Interviewer: We start from a 67-residue minibinder against the monooxygenase dmxR10.

The target sequence is: MPGPAETQAATLAKFIEGWKTFTPEAWTETWTDDCTQNFLPFTMGVPPRTKPEVLKLLPSLLGVLHNYKLEIYSVLHDASKGKAAIYATSFADTPFGDFKWTNEYAVFLTFSEDGTQVSKLEEMVDTAFYKEFFPKFQKYMIEKGAPANH

The starting design is: SLFDLVDPGMTPEERREAREVLMKLAKDLYRRAQEAADNDDDPRGDYKAVALYQKANIALVVIMLMD

Modelled complex:
Amino acid sequence: MPGPAETQAATLAKFIEGWKTFTPEAWTETWTDDCTQNFLPFTMGVPPRTKPEVLKLLPSLLGVLHNYKLEIYSVLHDASKGKAAIYATSFADTPFGDFKWTNEYAVFLTFSEDGTQVSKLEEMVDTAFYKEFFPKFQKYMIEKGAPANH
Amino acid sequence: SLFDLVDPGMTPEERREAREVLMKLAKDLYRRAQEAADNDDDPRGDYKAVALYQKANIALVVIMLMD
Repeated sequence: MPGPAETQAATLAKFIEGWKTFTPEAWTETWTDDCTQNFLPFTMGVPPRTKPEVLKLLPSLLGVLHNYKLEIYSVLHDASKGKAAIYATSFADTPFGDFKWTNEYAVFLTFSEDGTQVSKLEEMVDTAFYKEFFPKFQKYMIEKGAPANH
Repeated sequence: SLFDLVDPGMTPEERREAREVLMKLAKDLYRRAQEAADNDDDPRGDYKAVALYQKANIALVVIMLMD
């Protein structure tokens, strides 16, 4: 049987490959059933998202992200604490004119006790980017759903 | 949870009414997010804006799933 550090490293590699693939299924493949995606900074006060909620939310986002690419800058793994940290940037085209998706991430992972899954994900939000992205995305979604404009 | 409104047992009238409420909520949250982002006197305004945008996004996704 592989040791705890090797088991966690295999899980971490699968998590990163799932993130690079970035379908709802691939993104959540390594998550425990009770895993949460948590948003930083804490003072932003956004409640954690459960795995079922992420599976419901992610398809609408992926519908506007085309040619998605993830670039990993740094990966740190502290096996004794059952934690990892990833710094990355993702890129995509959007249907919002010339606007490009260029989101930057610091992500902290907690492994399950047996190290085979991720039990918590904490993501530092790129606030400056999201302040520009969300108005465009929400206008897009409202306009698609607005009955008076049909 | 707003996702509880994604309920296949909901009648068409109940769904229509819930959709109207959710759209009003999403638009109100969006307006409040823009006000928070524009508040130069609040050093946490951008964080508040992004939090409100995320809530509006949840409401809009629930509407899309109901349809």

How does it sit?

Designer: All structures and binding outcomes here are computed predictions, not measurements. The binder's second helix supplies most of the interface. Its Y47 and V50 lie against target M44, while Y53, Q54 and N57 gather around target F134, and D46 forms a salt bridge with target K131. The first helix and the loops add further contacts.

Interviewer: That design is our first reference. Does Y53T leave binding increased, decreased or unchanged?

Designer: Greatly decreased, in the prediction. In the second helix, Y53 rests against target F134, P135 and Q138, with a backbone hydrogen bond to Q138. Threonine retains only F134, and is probably too short to cover this patch.

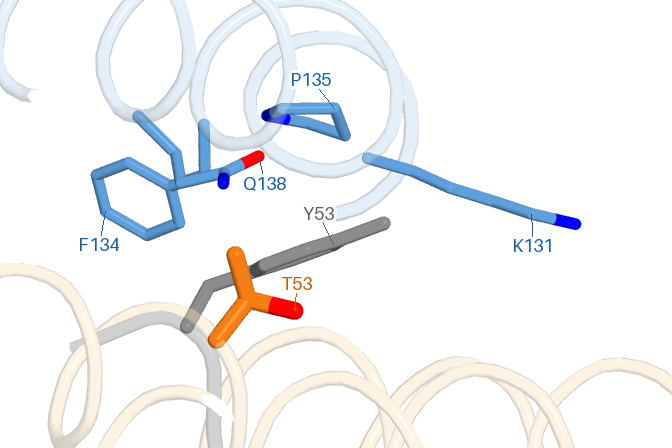
Y53T beside target K131, F134, P135 and Q138, with the old side chain gray, the new one orange and target residues blue. Dashes in these pictures mark polar contacts in a single prediction; a bond that most other predictions lack is treated as absent in the text.

Interviewer: Is the Y30H variant a stronger binder?

Designer: No, it is predicted to bind about as well. Y30, in the first helix, touches target P135 and Q138. Histidine stays against the proline and hydrogen-bonds to the glutamine, apparently an even trade.

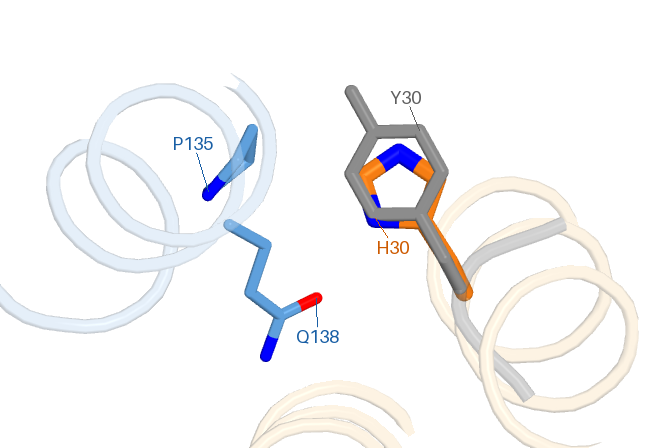
Y30H beside target P135 and Q138.

Interviewer: Is A37E expected to keep, gain or lose binding?

Designer: Likely to lose it. Both alanine and glutamate meet target K131 from the first helix, but the added charge forms no salt bridge. Binder M64 also loses target M141. A small side chain may simply fit better here.

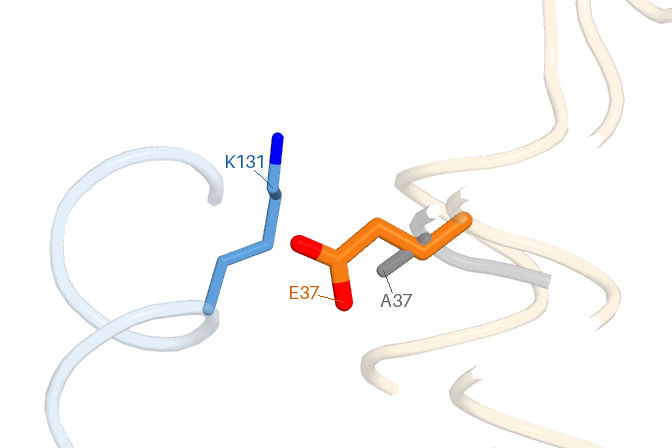
A37E beside target K131.

Interviewer: How would you classify the effect of R19Q?

Designer: Predicted binding is essentially unchanged. R19 reaches from the first helix to hydrogen-bond with the backbone of target G145. Glutamine makes no lasting contact, so that bond seems dispensable.

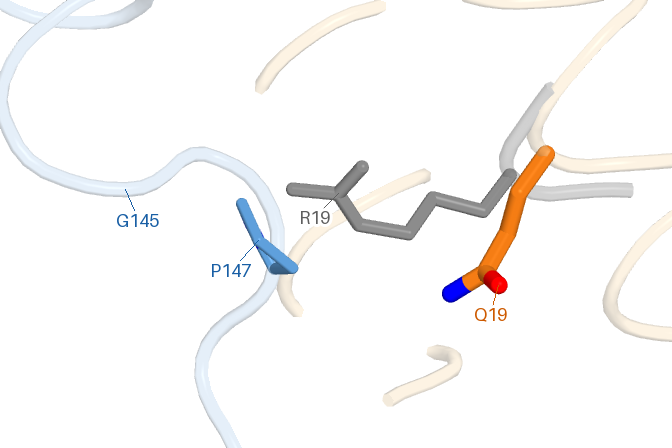
R19Q with target G145 and P147.

Interviewer: Does R44V+I58L make a stronger binder?

Designer: No, a weaker one is predicted. In the binder's loop, valine gives up arginine's hydrogen bond and packing with target T43. In the second helix, leucine only grazes target L57, where isoleucine sits snugly. This variant cannot separate the two losses.

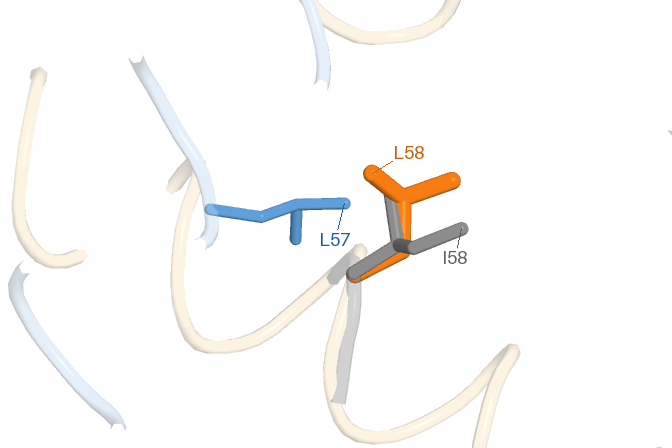
I58L beside target L57.

Interviewer: Should F3L+D46K keep, gain or lose binding?

Designer: It is likely to lose a great deal. Leucine, in the binder's opening loop, keeps phenylalanine's contacts with target E53, K56 and L57. Lysine at 46 still touches target K131, but like charges replace the salt bridge. That is a plausible cause, though the smaller side chain at 3 may contribute.

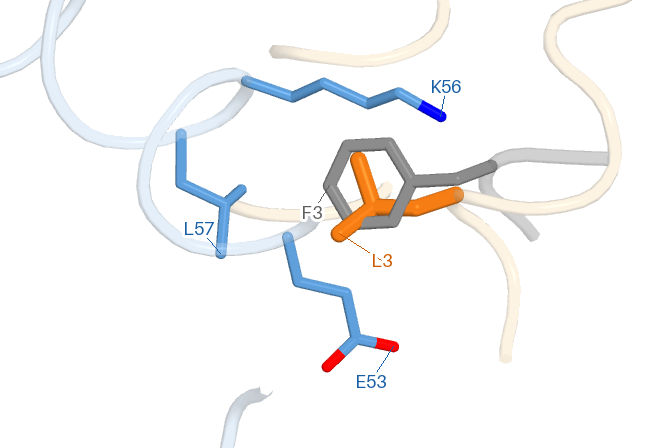
F3L beside target E53, K56 and L57.

Interviewer: With R19T+L60F, is binding increased, decreased or unchanged?

Designer: About unchanged, as modelled. Threonine drops the hydrogen bond to target G145. On the second helix, phenylalanine meets target Q138, M141 and I142 just as leucine does, so its larger ring finds no new partner.

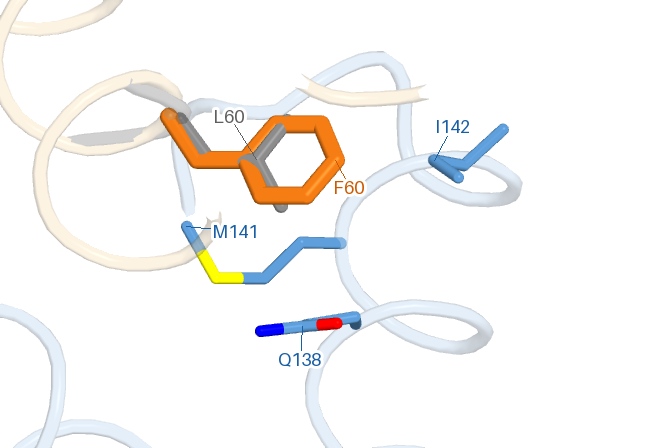
L60F beside target Q138, M141 and I142.

Interviewer: Does N57E bind more strongly?

Designer: No, its computed binding is similar. Asparagine lies against target F134, whereas glutamate touches target F137 and forms a salt bridge with target R49. The gains may just offset the lost contact and the cost of partly burying a charge.

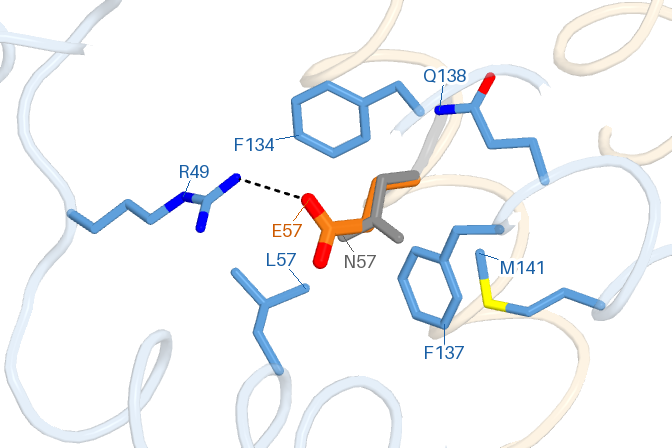
N57E among target R49, F134 and F137.

Interviewer: Would you expect N57E+M64K to keep, gain or lose binding?

Designer: Likely to keep it. Glutamate makes the same exchange as before. Late in the second helix, M64 contacts target S60 and M141, while lysine merely brushes S60. The methionine's packing appears nonessential, at least alongside N57E.

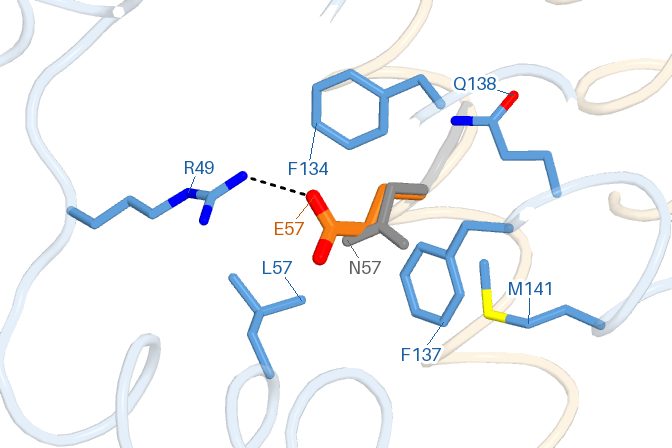
N57E with target R49, F134, F137 and M141.

Interviewer: Which way does Y30T move binding?

Designer: Neither way appreciably, by prediction. Threonine gives up the ring's packing against target P135 and Q138 but hydrogen-bonds to Q138. This position does not seem to need an aromatic ring.

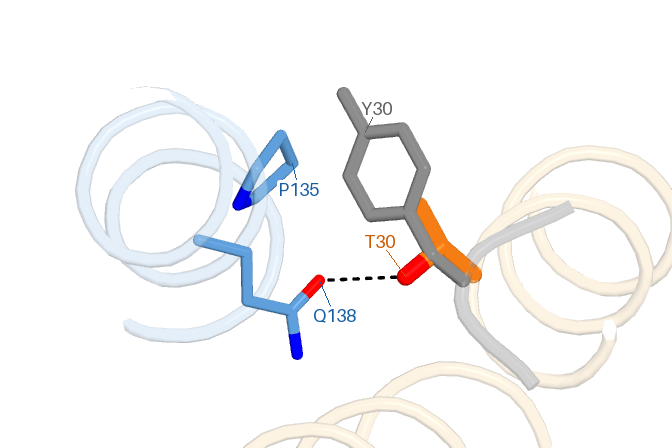
Y30T beside target P135 and Q138.

Interviewer: Is R44L a stronger binder?

Designer: No, it should bind about as well in the model, despite losing arginine's hydrogen bond and packing with target T43. This suggests that R44V+I58L suffers from I58L, from valine itself or from their combination, more than from losing arginine.

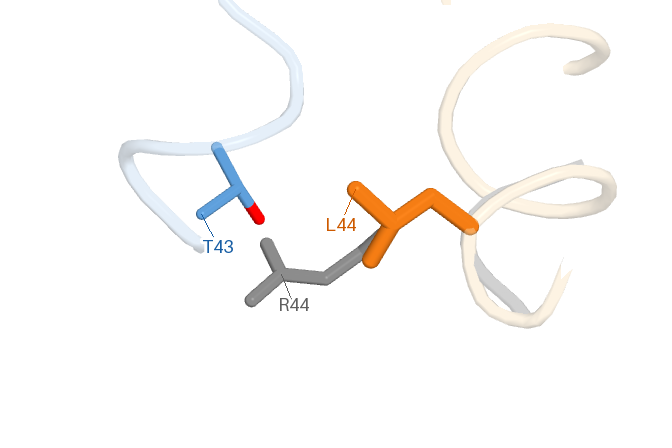
R44L beside target T43.

Interviewer: The reference is still the starting design. Is Q54F expected to keep, gain or lose binding?

Designer: Likely to gain it. Glutamine, midway along the second helix, touches target V46 and F134. Phenylalanine keeps both and reaches target F39 and Y130, and this largely nonpolar pocket probably suits a ring better than a polar amide. Binder Y30 also gains a hydrogen bond to the backbone of target P135. This variant becomes the reference.

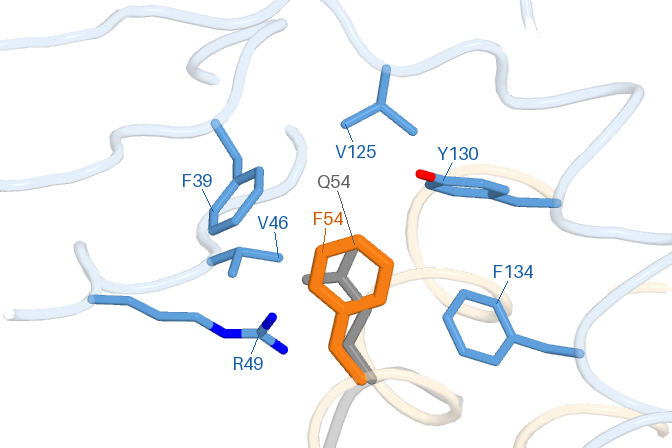
Q54F among target F39, V46, Y130 and F134.

Interviewer: How do you classify I58D+D67Q against that reference?

Designer: Predicted binding is increased. In this reference I58 hardly reaches target L57, whereas aspartate forms a salt bridge with target R49. The binder's last residue, 67, has no stable contact before or after. Elsewhere, binder F54 trades target Y130 for V125, binder S1 hydrogen-bonds to target E53, and binder V50 meets target K131. The salt bridge is a plausible explanation, but neither edit is isolated. Both carry forward.

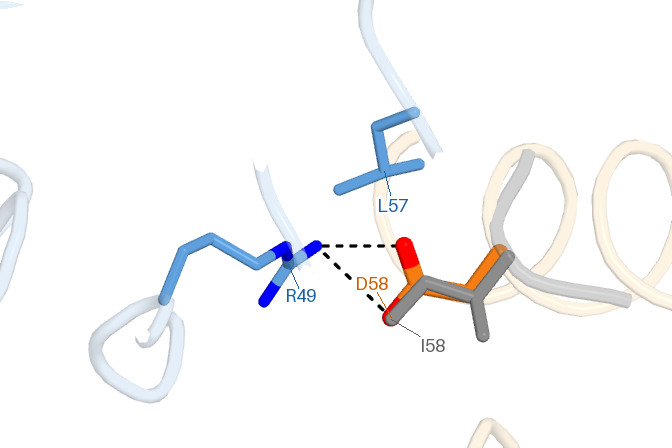
I58D beside target R49 and L57.

Interviewer: Is the F54Q+N57V variant stronger?

Designer: No, it is predicted to be weaker. Glutamine keeps target F134 but loses F39, V46 and V125. Valine also keeps target F134, adding F137 and Q138, while some contacts from the binder's first helix and loop disappear. Emptying the pocket would fit the Q54F result, though valine may share the blame.

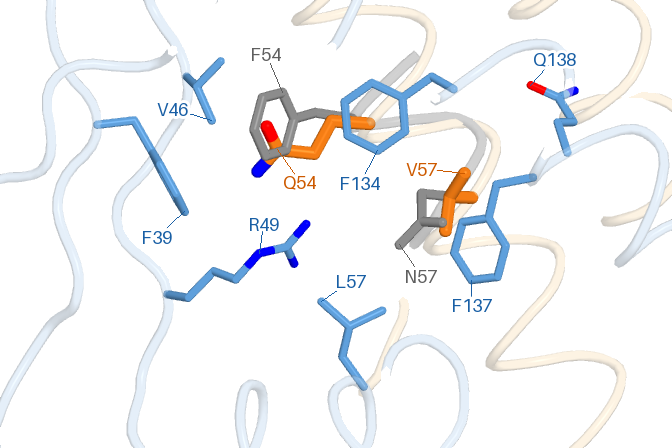
F54Q+N57V among target F39, V46, F134, F137 and Q138.

Interviewer: Should F54Y keep, gain or lose binding?

Designer: Likely to keep it. Tyrosine holds on to target F39, V46 and F134, though not V125, so the pocket appears to accept either ring. The reference retains phenylalanine.

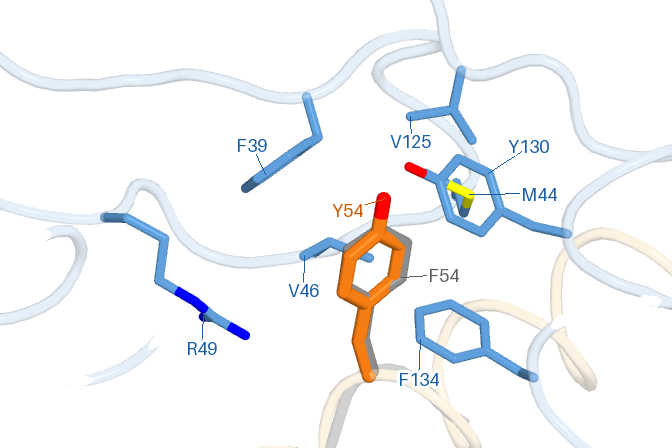
F54Y among target F39, V46, V125 and F134.

Interviewer: Does Y30I leave binding increased, decreased or unchanged?

Designer: Increased, as computed, and the edit is kept. Isoleucine stays against target Q138 but loses tyrosine's packing and hydrogen bond with target P135. Meanwhile, binder N57 gains contact with target F137 and a hydrogen bond to target Q138. The benefit may be indirect, since isoleucine's own contacts do not explain it.

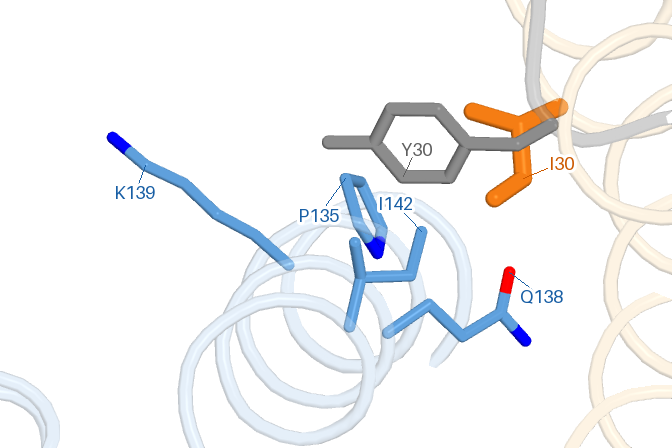
Y30I beside target P135, Q138, K139 and I142.

Interviewer: Which design ranks best overall?

Designer: The one carrying Y30I+Q54F+I58D+D67Q. It is predicted to bind far better than the start, with a confidently modelled interface.

Its sequence is: SLFDLVDPGMTPEERREAREVLMKLAKDLIRRAQEAADNDDDPRGDYKAVALYFKANDALVVIMLMQ

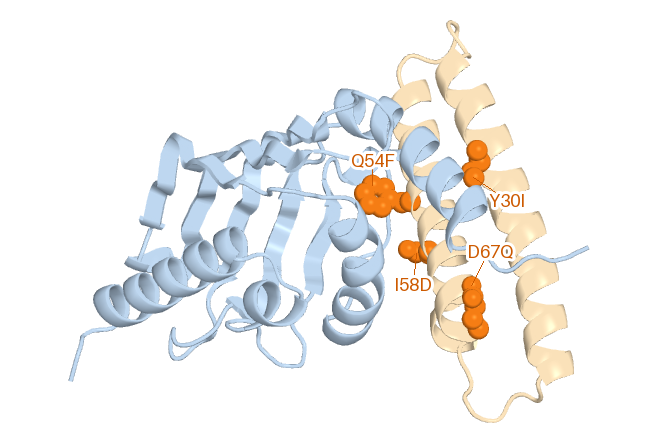
The whole final complex, with the target pale blue, the binder pale orange and side chains that differ from the start as orange spheres.

Interviewer: What does this target want from a binder?

Designer: The predictions favor an aromatic center on the second helix: tyrosine at 53 across target F134 and P135, and phenylalanine or tyrosine at 54 against target F39, V46 and F134. Around it, they favor aspartates at 46 and 58, facing target K131 and R49 respectively, although the evidence for each comes from paired edits. On the first helix, they favor isoleucine at 30 and alanine over glutamate at 37.

Binder positions 19, 44, 57, 60 and 64 tolerate at least some substitutions. The predictions argue against shrinking 53 to threonine, returning 54 to glutamine and, less certainly, placing a positive charge at 46 opposite target K131.